# Reading an Antibody Interface on a DUF2158 Domain

## The surface under the binder

The binder covers one face of a small β-sheet, together with a loop at its edge. This face is mixed: greasy side chains lie next to several acidic ones. The target is a DUF2158 domain-containing protein from Kushneria, and the sequence shown may be one domain of it. The binder is an antibody Fv, a heavy-chain and a light-chain variable domain. Every structure and every binding outcome below is computed; none has been measured in a laboratory.

Target sequence: MDEQIAEGYMVKLKSGGPIMVVESVEQRDVSCVWFDKDQNLQHARFKLGTLVVQDAGASQHGPINL

Starting binder: VH: QVQLVQSGAEVKKPGSSVKVSCKASGGTLNTLLSSWVRQAPGQGLEWMGGIYPVLGAANYAQKFQGRVTITADESTSTAYMELSSLRSEDTAVYYCARWLPSRGGVRKEYWGRGTLVTVSS VL: DIQMTQSPSTLSASVGDRVTITCRASEGIRSLLAWYQQKPGKAPKLLIYKASNLQSGVPSRFSGSRSGTEFTLTISSLQPDDFATYYCQQRHSIRYTFGGGTKVEIK

Folding the sequences together gives this model.
């Protein structure tokens, strides 16, 4: 079973590298954003099978029911 | 309900700067991207930029690179957009929006009501 | 930045008409396109995301489709509440861009 990856998750490449935030998922293509060491925002797409989840991210919150 | 509350309308002179705020009120939001979109009178929507709160990293449309700064204060649940070197063409309604991570095909977005910024001599 | 060419800029239609609005991307954007509805004095409202997925609470008369770099919003039977301006937005590049808008007016 492939690992579930969703928007807002923190991931990195199985080969190593920076921690990234998942911006979107389309089928098996995962768009990721991250800060490189020079503080520049980077964006790339990776195949789902090349990624490992580091943190599932915060839950999606709608309006709080009080 | 959670609402995005924006700062009030402003009248500015050319060459000055404006800083618009956008506060989440009535709860907390797990924000993926906090965006700013403007609309000049009678014109279409224009995405200016956004900030990824988890990274503290902002991204800007090419047109605004160098003139816009977008920041977030997580302790007050507030995002800010500052536009410098104002021109009359910057007269517009400025919207904030917050895009939450989608789950199970459910996407949630919140929009402020807009802030009118008028730039005139 | 990716250009989104939206057409027509204005259309006149009657209640009950089938309405189609198109956007064409200047390069491949996969299916990463959203449709928004905006009424005067109001913030935009998301209708469709990822080209064809209907947002919760949006009537089923709205649908979206993709053919290559061309995207279509269809309203199968126009209702009085649907007179508004519609915008597409690509979300493939993190420098998002909107189309120019289509104003749908009562005939």
């Amino acid at each position: 079973m492939d690992e579930q990856i969703a928007e807002g998750y923190m991931v990195k490449l199985k080969s190593g590298g920076p921690i990234m935030v998942v911006e979107s998922v389309e089928q098996r293509d995962v768009s990721c954003v991250w800060f490189d060491k020079d503080q520049n925002l980077q964006h790339a797409r990776f195949k789902l099978g090349t990624l490992v989840v580091q943190d599932a991210g915060a839950s999606q919150h709608g309006p709080i029911n009080l | 309900q959670v609402q995005l509350v924006q700062s009030g309308a402003e009248v500015k002179k050319p060459g000055s700067s404006v800083k618009v705020s956008c506060k989440a009120s009535g709860g907390t939001l797990n924000t993926l991207l906090s965006s700013w979109v403007r609309q000049a009178p009678g014109q279409g929507l224009e995405w200016m930029g956004g900030i990824y709160p988890v990274l503290g990293a902002a991204n800007y449309a090419q047109k605004f690179q160098g003139r816009v700064t977008i920041t977030a204060d997580e302790s007050t649940s507030t995002a800010y957009m500052e536009l410098s070197s104002l021109r009359s063409e910057d007269t517009a309604v400025y919207y904030c929006a917050r895009w939450l991570p989608s789950r199970g095909g459910v996407r949630k977005e919140y929009w402020g009501r807009g802030t009118l910024v008028t730039v005139s001599s | 930045d990716i250009q989104m060419t939206q057409s027509p800029s204005t259309l006149s239609a009657s209640v009950g008409d089938r309405v189609t609005i198109t956007c064409r991307a200047s390069e491949g954007i996969r299916s990463l396109l959203a449709w928004y509805q905006q009424k005067p004095g109001k913030a935009p409202k998301l209708l469709i995301y990822k080209a064809s997925n209907l947002q919760s609470g949006v009537p089923s008369r709205f649908s979206g489709s993709r053919s290559g770099t061309e995207f279509t919003l269809t309203i199968s039977s126009l209702q009085p509440d649907d007179f508004a301006t519609y915008y597409c937005q690509q979300r493939h590049s993190i420098r998002y861009t909107f189309g120019g808008g289509t104003k749908v007016e009562i005939k």

Numbering runs sequentially along each chain, so it is not a standard antibody scheme. The target's acidic residues here are Glu7, Glu23, Glu26 and Asp29, with basic Arg45 nearby. Its greasy patch includes Val21, Val33, Trp34 and Leu41. At the start, heavy-chain CDR-H2 lies over the greasy patch, CDR-H3 reaches Glu7, and the light chain covers the Glu26, Asp29 and Arg45 side.

## The Glu7 edge and the greasy strands

Trial 1 makes the heavy-chain mutation S102P in CDR-H3. Ser102 hydrogen-bonds to target Glu7 through both its backbone and its side chain. The mutation is disfavored by the calculation. Pro102 still rests against Glu7, but both hydrogen bonds are gone, and heavy-chain Arg103 loses its own bond to the Glu7 backbone. Light-chain Lys50 gains a salt bridge with Glu7, which evidently does not make up the difference. The likely reason is that proline has no polar side chain to replace serine's. The running best stays as it was.

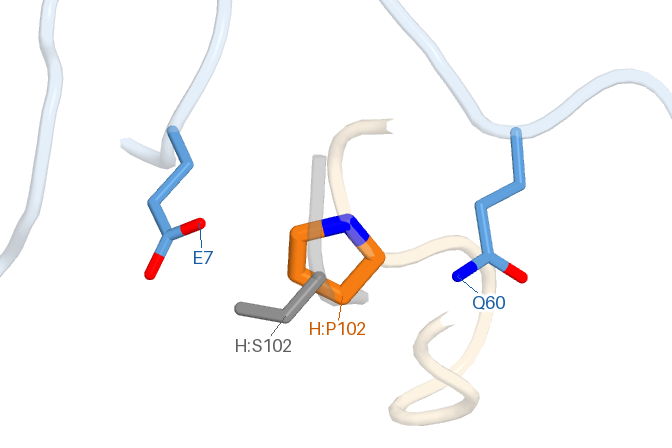
Heavy-chain S102P, with the old side chain in gray, the new one in orange, and target residues Glu7 and Gln60 in blue. Dashes in these pictures mark polar contacts in a single prediction; only those that persist from model to model count as bonds in the text.

Trial 2 makes the heavy-chain mutation N59G in CDR-H2, where Asn59 lies against target Leu41. Predicted affinity is far lower. The model no longer settles on a trustworthy placement for the binder, so there are no new contacts to interpret. Glycine has no side chain to cover Leu41, which may contribute, though losing one contact hardly explains so large a drop. Asn59 stays.

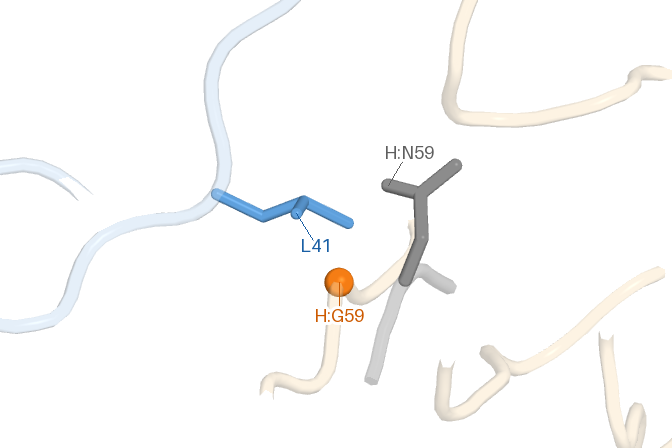
Heavy-chain N59G beside target Leu41.

## CDR-H1 and the His61 side

Trial 3 combines two heavy-chain mutations in CDR-H1, L29R + S34F. Leu29 only grazes target His61, and Ser34 has no steady contact with the target. The pair is predicted to bind more tightly, and both mutations carry forward into the running best. Arg29 now lies against His61, while Phe34 still makes no steady contact. Nearby, Asn30 gives up its contacts with Ala58, and heavy-chain Val54 and Pro101 take up packing there. Arginine's longer reach may help at His61, but the two mutations are never separated, so neither earns the credit alone.

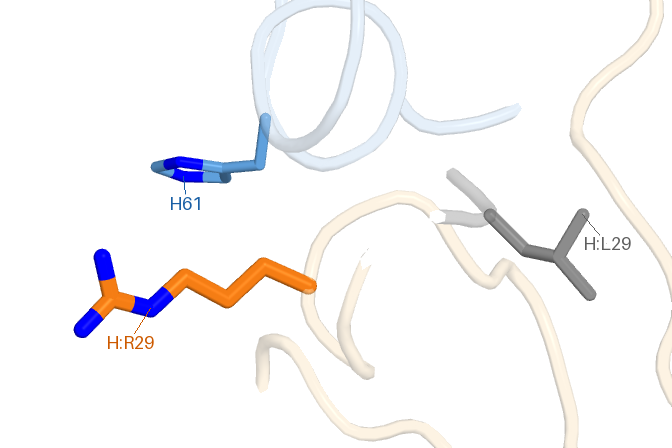
Heavy-chain L29R near target His61, with the old binder laid onto the new pose.

## CDR-H3 among the acidic residues

Trial 4 makes the heavy-chain mutation W99R. Trp99 comes close to target Glu23 without making much of it. The mutation is predicted to boost binding, and it joins the running best. Arg99 forms salt bridges with both Glu7 and Glu23, and its side chain also bonds to the Glu23 backbone. Arg29 loses its packing on His61 in this model. The plain inference is charge: a positive side chain suits a spot between two acids better than a neutral aromatic one.

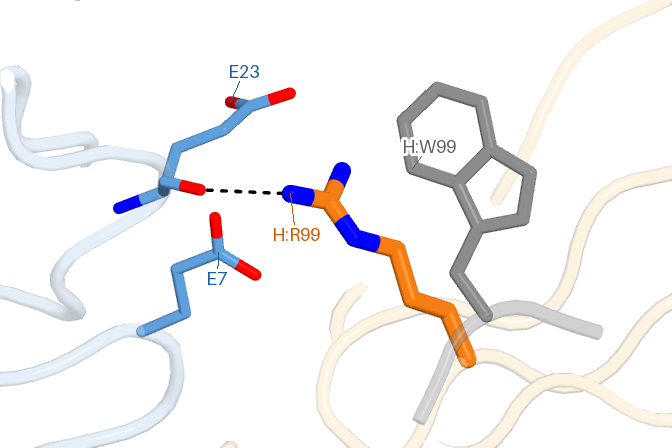
Heavy-chain W99R with target residues Glu7 and Glu23.

Trial 5 makes the heavy-chain mutation P101Y. Pro101 sits against target Gly8. The change is expected to hurt. Tyr101 touches Glu7 as well as Gly8, yet Arg99 loses its salt bridge with Glu23. Perhaps the bulkier ring disturbs the neighboring charge pairing, so that extra contact at one position costs more at another. Pro101 is kept.

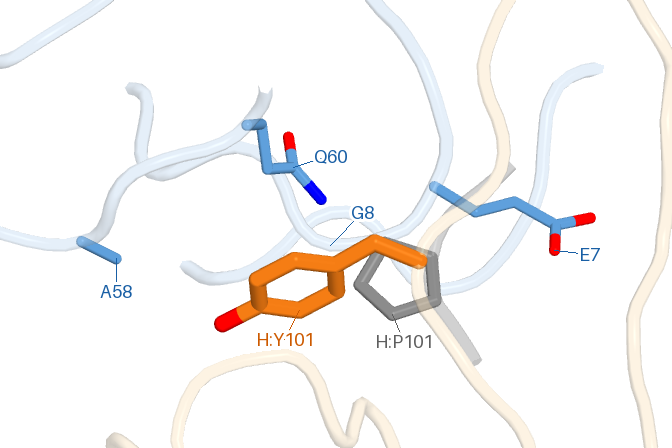
Heavy-chain P101Y with target residues Glu7, Gly8, Ala58 and Gln60.

Trial 6 makes the heavy-chain mutation R107Y, replacing an arginine that forms a salt bridge with target Glu7. Predicted affinity is about unchanged, and the running best stands. Tyr107 has no steady contact with the target, while light-chain Lys50 gains a salt bridge with Glu7. Since Arg99 also pairs with Glu7, the charge at position 107 may be partly redundant.

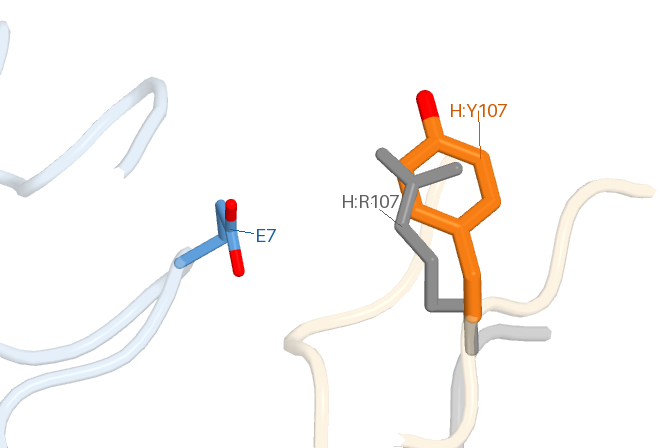
Heavy-chain R107Y near target Glu7.

## CDR-H2 on the greasy patch, and CDR-H3 again

Trial 7 makes the heavy-chain mutation L55F. Leu55 packs on target Val21, Val33 and Trp34. The calculation rates the two versions about equally, so Leu55 remains. Phe55 covers Met20, Val21, Trp34 and Phe35, and the whole pose shifts. Heavy-chain Thr31 gains contacts with Gly8, Met10 and Val21, but Tyr52 leaves Leu41, Val54 leaves Val21, and Arg99 loses its salt bridge with Glu7. A larger greasy side chain is tolerated here, probably because its gains and losses roughly cancel.

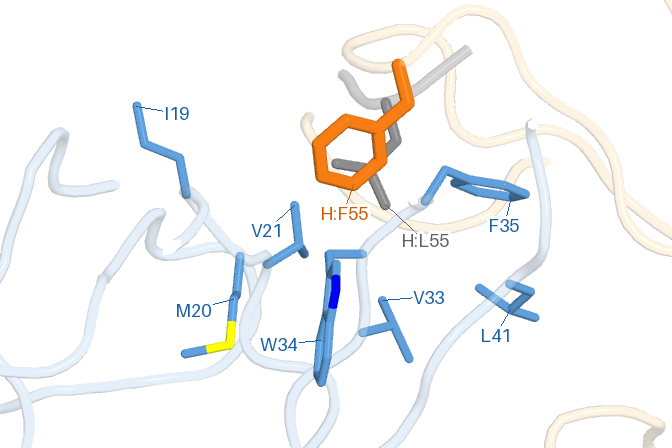
Heavy-chain L55F over target residues Ile19, Met20, Val21, Val33, Trp34, Phe35 and Leu41.

Trial 8 returns to Arg107 and its Glu7 salt bridge with the heavy-chain mutation R107H. Again the prediction hardly moves, and the mutation is not adopted. His107 makes only slight contact with Glu7. This fits the earlier inference: with Arg99 still paired to Glu7, a second salt bridge may add little.

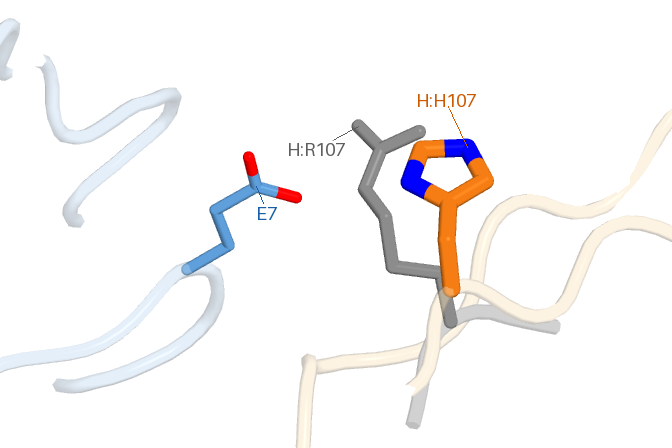
Heavy-chain R107H near target Glu7.

Trial 9 joins heavy-chain L32I in CDR-H1 with light-chain Y96L in CDR-L3. Leu32 packs on target Glu7 and Gly8; Tyr96 hydrogen-bonds to Glu23 and packs on it. Together they are predicted to bind more weakly, and neither is kept. Ile32 holds its contacts and adds Glu23, whereas Leu96 has no steady contact with the target. Losing tyrosine's polar group beside Glu23 may be part of the cost, but the pair is not separated.

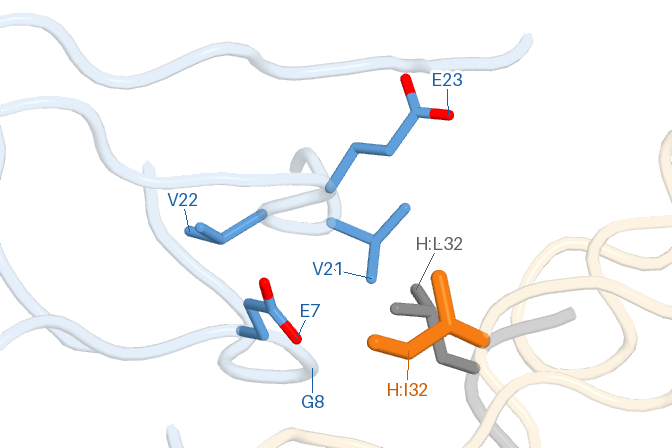
Heavy-chain L32I with target residues Glu7, Gly8, Val21, Val22 and Glu23.

Trial 10 makes the heavy-chain mutation R103T. Arg103 brushes lightly past target Glu7, Tyr9, Gln60 and His61. The mutation is predicted to diminish binding, so the arginine stays. Thr103 reaches none of these residues steadily, and Pro101 loses its packing on Gly8. Threonine is shorter and uncharged, which may matter along this acidic edge even though arginine's contacts are light.

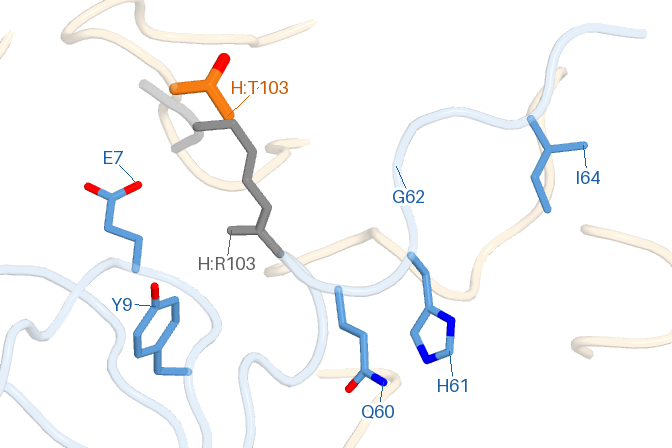
Heavy-chain R103T with target residues Glu7, Tyr9, Gln60, His61, Gly62 and Ile64.

Trial 11 makes the heavy-chain mutation R107K, once more at the salt bridge to target Glu7. Predicted binding is essentially level, and Arg107 is retained. Lys107 keeps the salt bridge, while Arg99 loses its bridge to Glu23. Preserving the positive charge preserves the pairing, but, as with tyrosine and histidine, the prediction seems insensitive to this position.

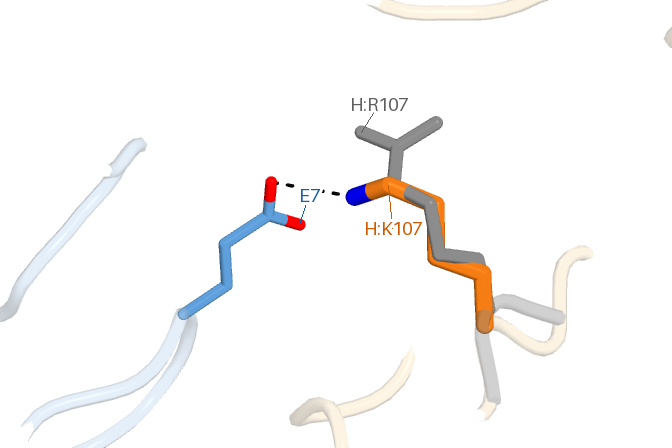
Heavy-chain R107K near target Glu7.

## CDR-H1 against Glu7 and the valines

Trial 12 makes the heavy-chain mutation L32F. Leu32 packs on target Glu7 and Gly8. The mutation is favored by the calculation and becomes part of the running best. Phe32 spreads across Glu7, Gly8, Val21, Val22 and Glu23. In exchange, Arg99 drops its contacts with Glu23, though it keeps the salt bridge with Glu7, and light-chain His92 loses a bond to Arg45. The larger aromatic side chain probably pays for these losses by covering more of the surface.

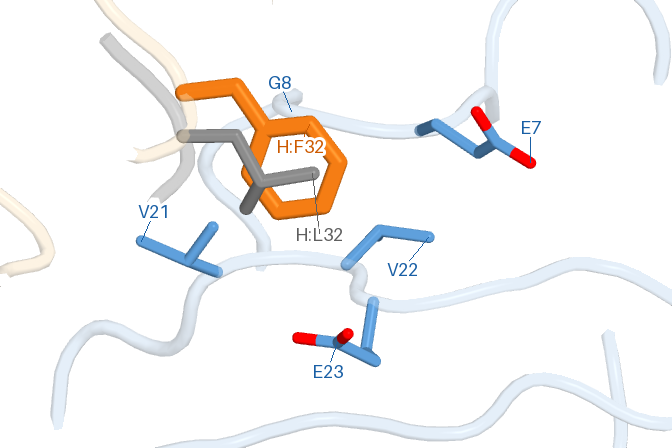
Heavy-chain L32F with target residues Glu7, Gly8, Val21, Val22 and Glu23.

Trial 13 combines heavy-chain L33R + L100Q, at two positions without steady target contact. Predicted affinity does not change appreciably, and the running best is left alone. Neither new side chain reaches the target steadily, although Arg99 regains its salt bridge with Glu23 and His92 bonds to Arg45. The lack of direct contact is consistent with the flat result.

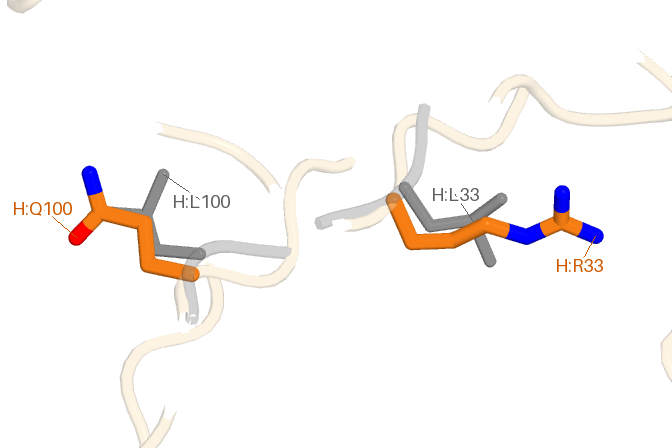
Heavy-chain L33R and L100Q, with no target residue close enough to be drawn.

Trial 14 joins heavy-chain F32M with light-chain S93K. Phe32 has the broad contacts just described, and Ser93 only skims target His43. The pair is strongly disfavored by the calculation, and both mutations are dropped. Met32 touches only Glu7, Lys93 has no steady contact, and the pose shifts. Val54 leaves Val21, Pro101 leaves Gly8, and Ser102 loses its backbone bond to Glu7. The lost aromatic coverage is a plausible contributor, but the share due to S93K is unknown.

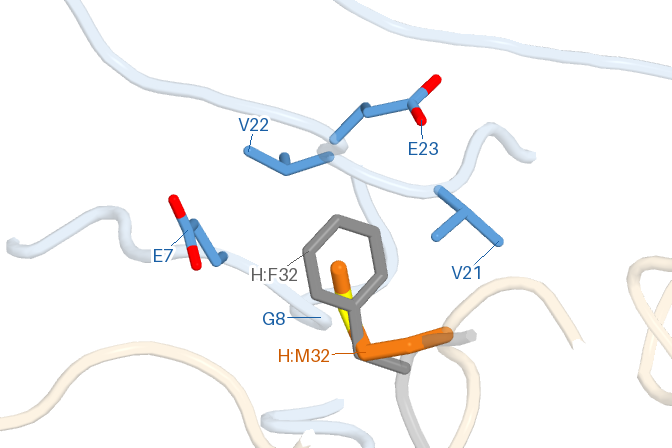
Heavy-chain F32M with target residues Glu7, Gly8, Val21, Val22 and Glu23.

## The far side of CDR-H3

Trial 15 makes the heavy-chain mutation G105R, where Gly105 has no steady target contact. The predicted effect is negligible, and glycine stays. Arg105 does not reach the target steadily either, so its added charge finds no partner there.

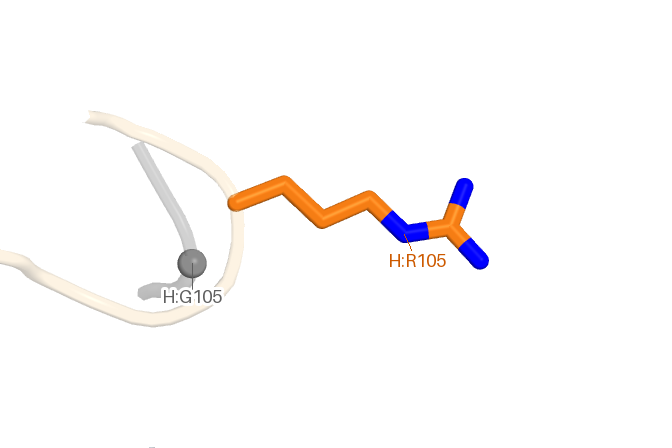
Heavy-chain G105R, with no target residue close enough to be drawn.

Trial 16 makes the heavy-chain mutation E109T, also away from the target. It is predicted to bind far more weakly, and Glu109 is kept. Thr109 makes no steady contact, the pose shifts, and light-chain His92 gains contacts with Arg45. These contacts do not explain the large loss.

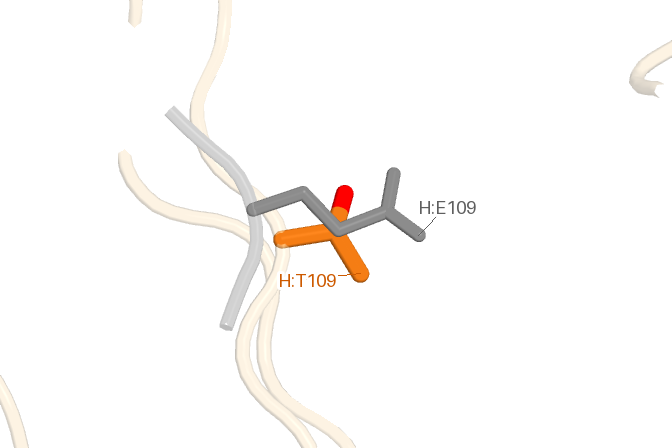
Heavy-chain E109T, with no target residue close enough to be drawn.

The overall best is therefore the design from trial 12, carrying heavy-chain L29R, S34F, W99R and L32F. Its predicted affinity is far higher than that of the start.

Final binder: VH: QVQLVQSGAEVKKPGSSVKVSCKASGGTRNTFLFSWVRQAPGQGLEWMGGIYPVLGAANYAQKFQGRVTITADESTSTAYMELSSLRSEDTAVYYCARRLPSRGGVRKEYWGRGTLVTVSS VL: DIQMTQSPSTLSASVGDRVTITCRASEGIRSLLAWYQQKPGKAPKLLIYKASNLQSGVPSRFSGSRSGTEFTLTISSLQPDDFATYYCQQRHSIRYTFGGGTKVEIK

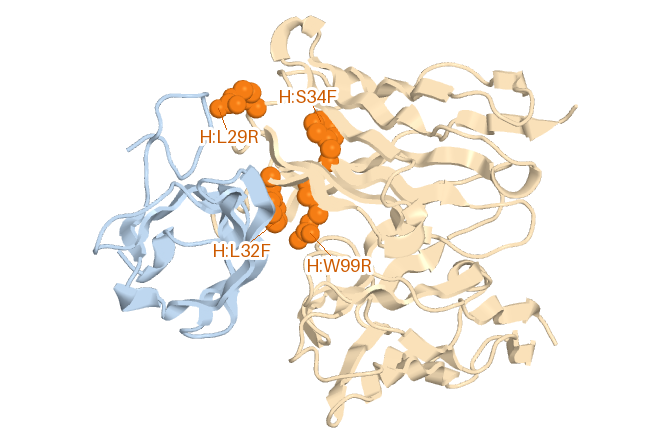
The whole final complex, with the target in pale blue, the binder in pale orange, and the side chains that differ from the start as orange spheres.

## What this target wants from a binder

The predictions favor positive charge facing the acids. Heavy-chain Arg99 is the clearest case, pairing with target Glu7 and sometimes Glu23. At position 107, arginine, lysine, histidine and tyrosine all score alike, so a charge there looks optional while Arg99 is present. Arg103 is worth keeping over threonine.

They also favor a broad aromatic side chain at heavy-chain position 32, where phenylalanine improves on leucine. Isoleucine and methionine appear only in weaker pairs, so their own effects remain uncertain. At position 55, leucine and phenylalanine both serve over the greasy patch.

Some residues are best left alone. Ser102 holds Glu7, and proline there is disfavored; Pro101 is preferred to tyrosine; Asn59 should not become glycine. Light-chain Tyr96 engages Glu23, and losing it is a suspected cost, not an isolated one. Arg29 and Phe34 help as a pair, with their separate shares unknown.

Finally, distance from the target does not guarantee freedom. Changes at heavy-chain positions 33, 100 and 105 make little predicted difference, yet replacing Glu109 with threonine is expected to hurt badly. A position without contacts still deserves its own test.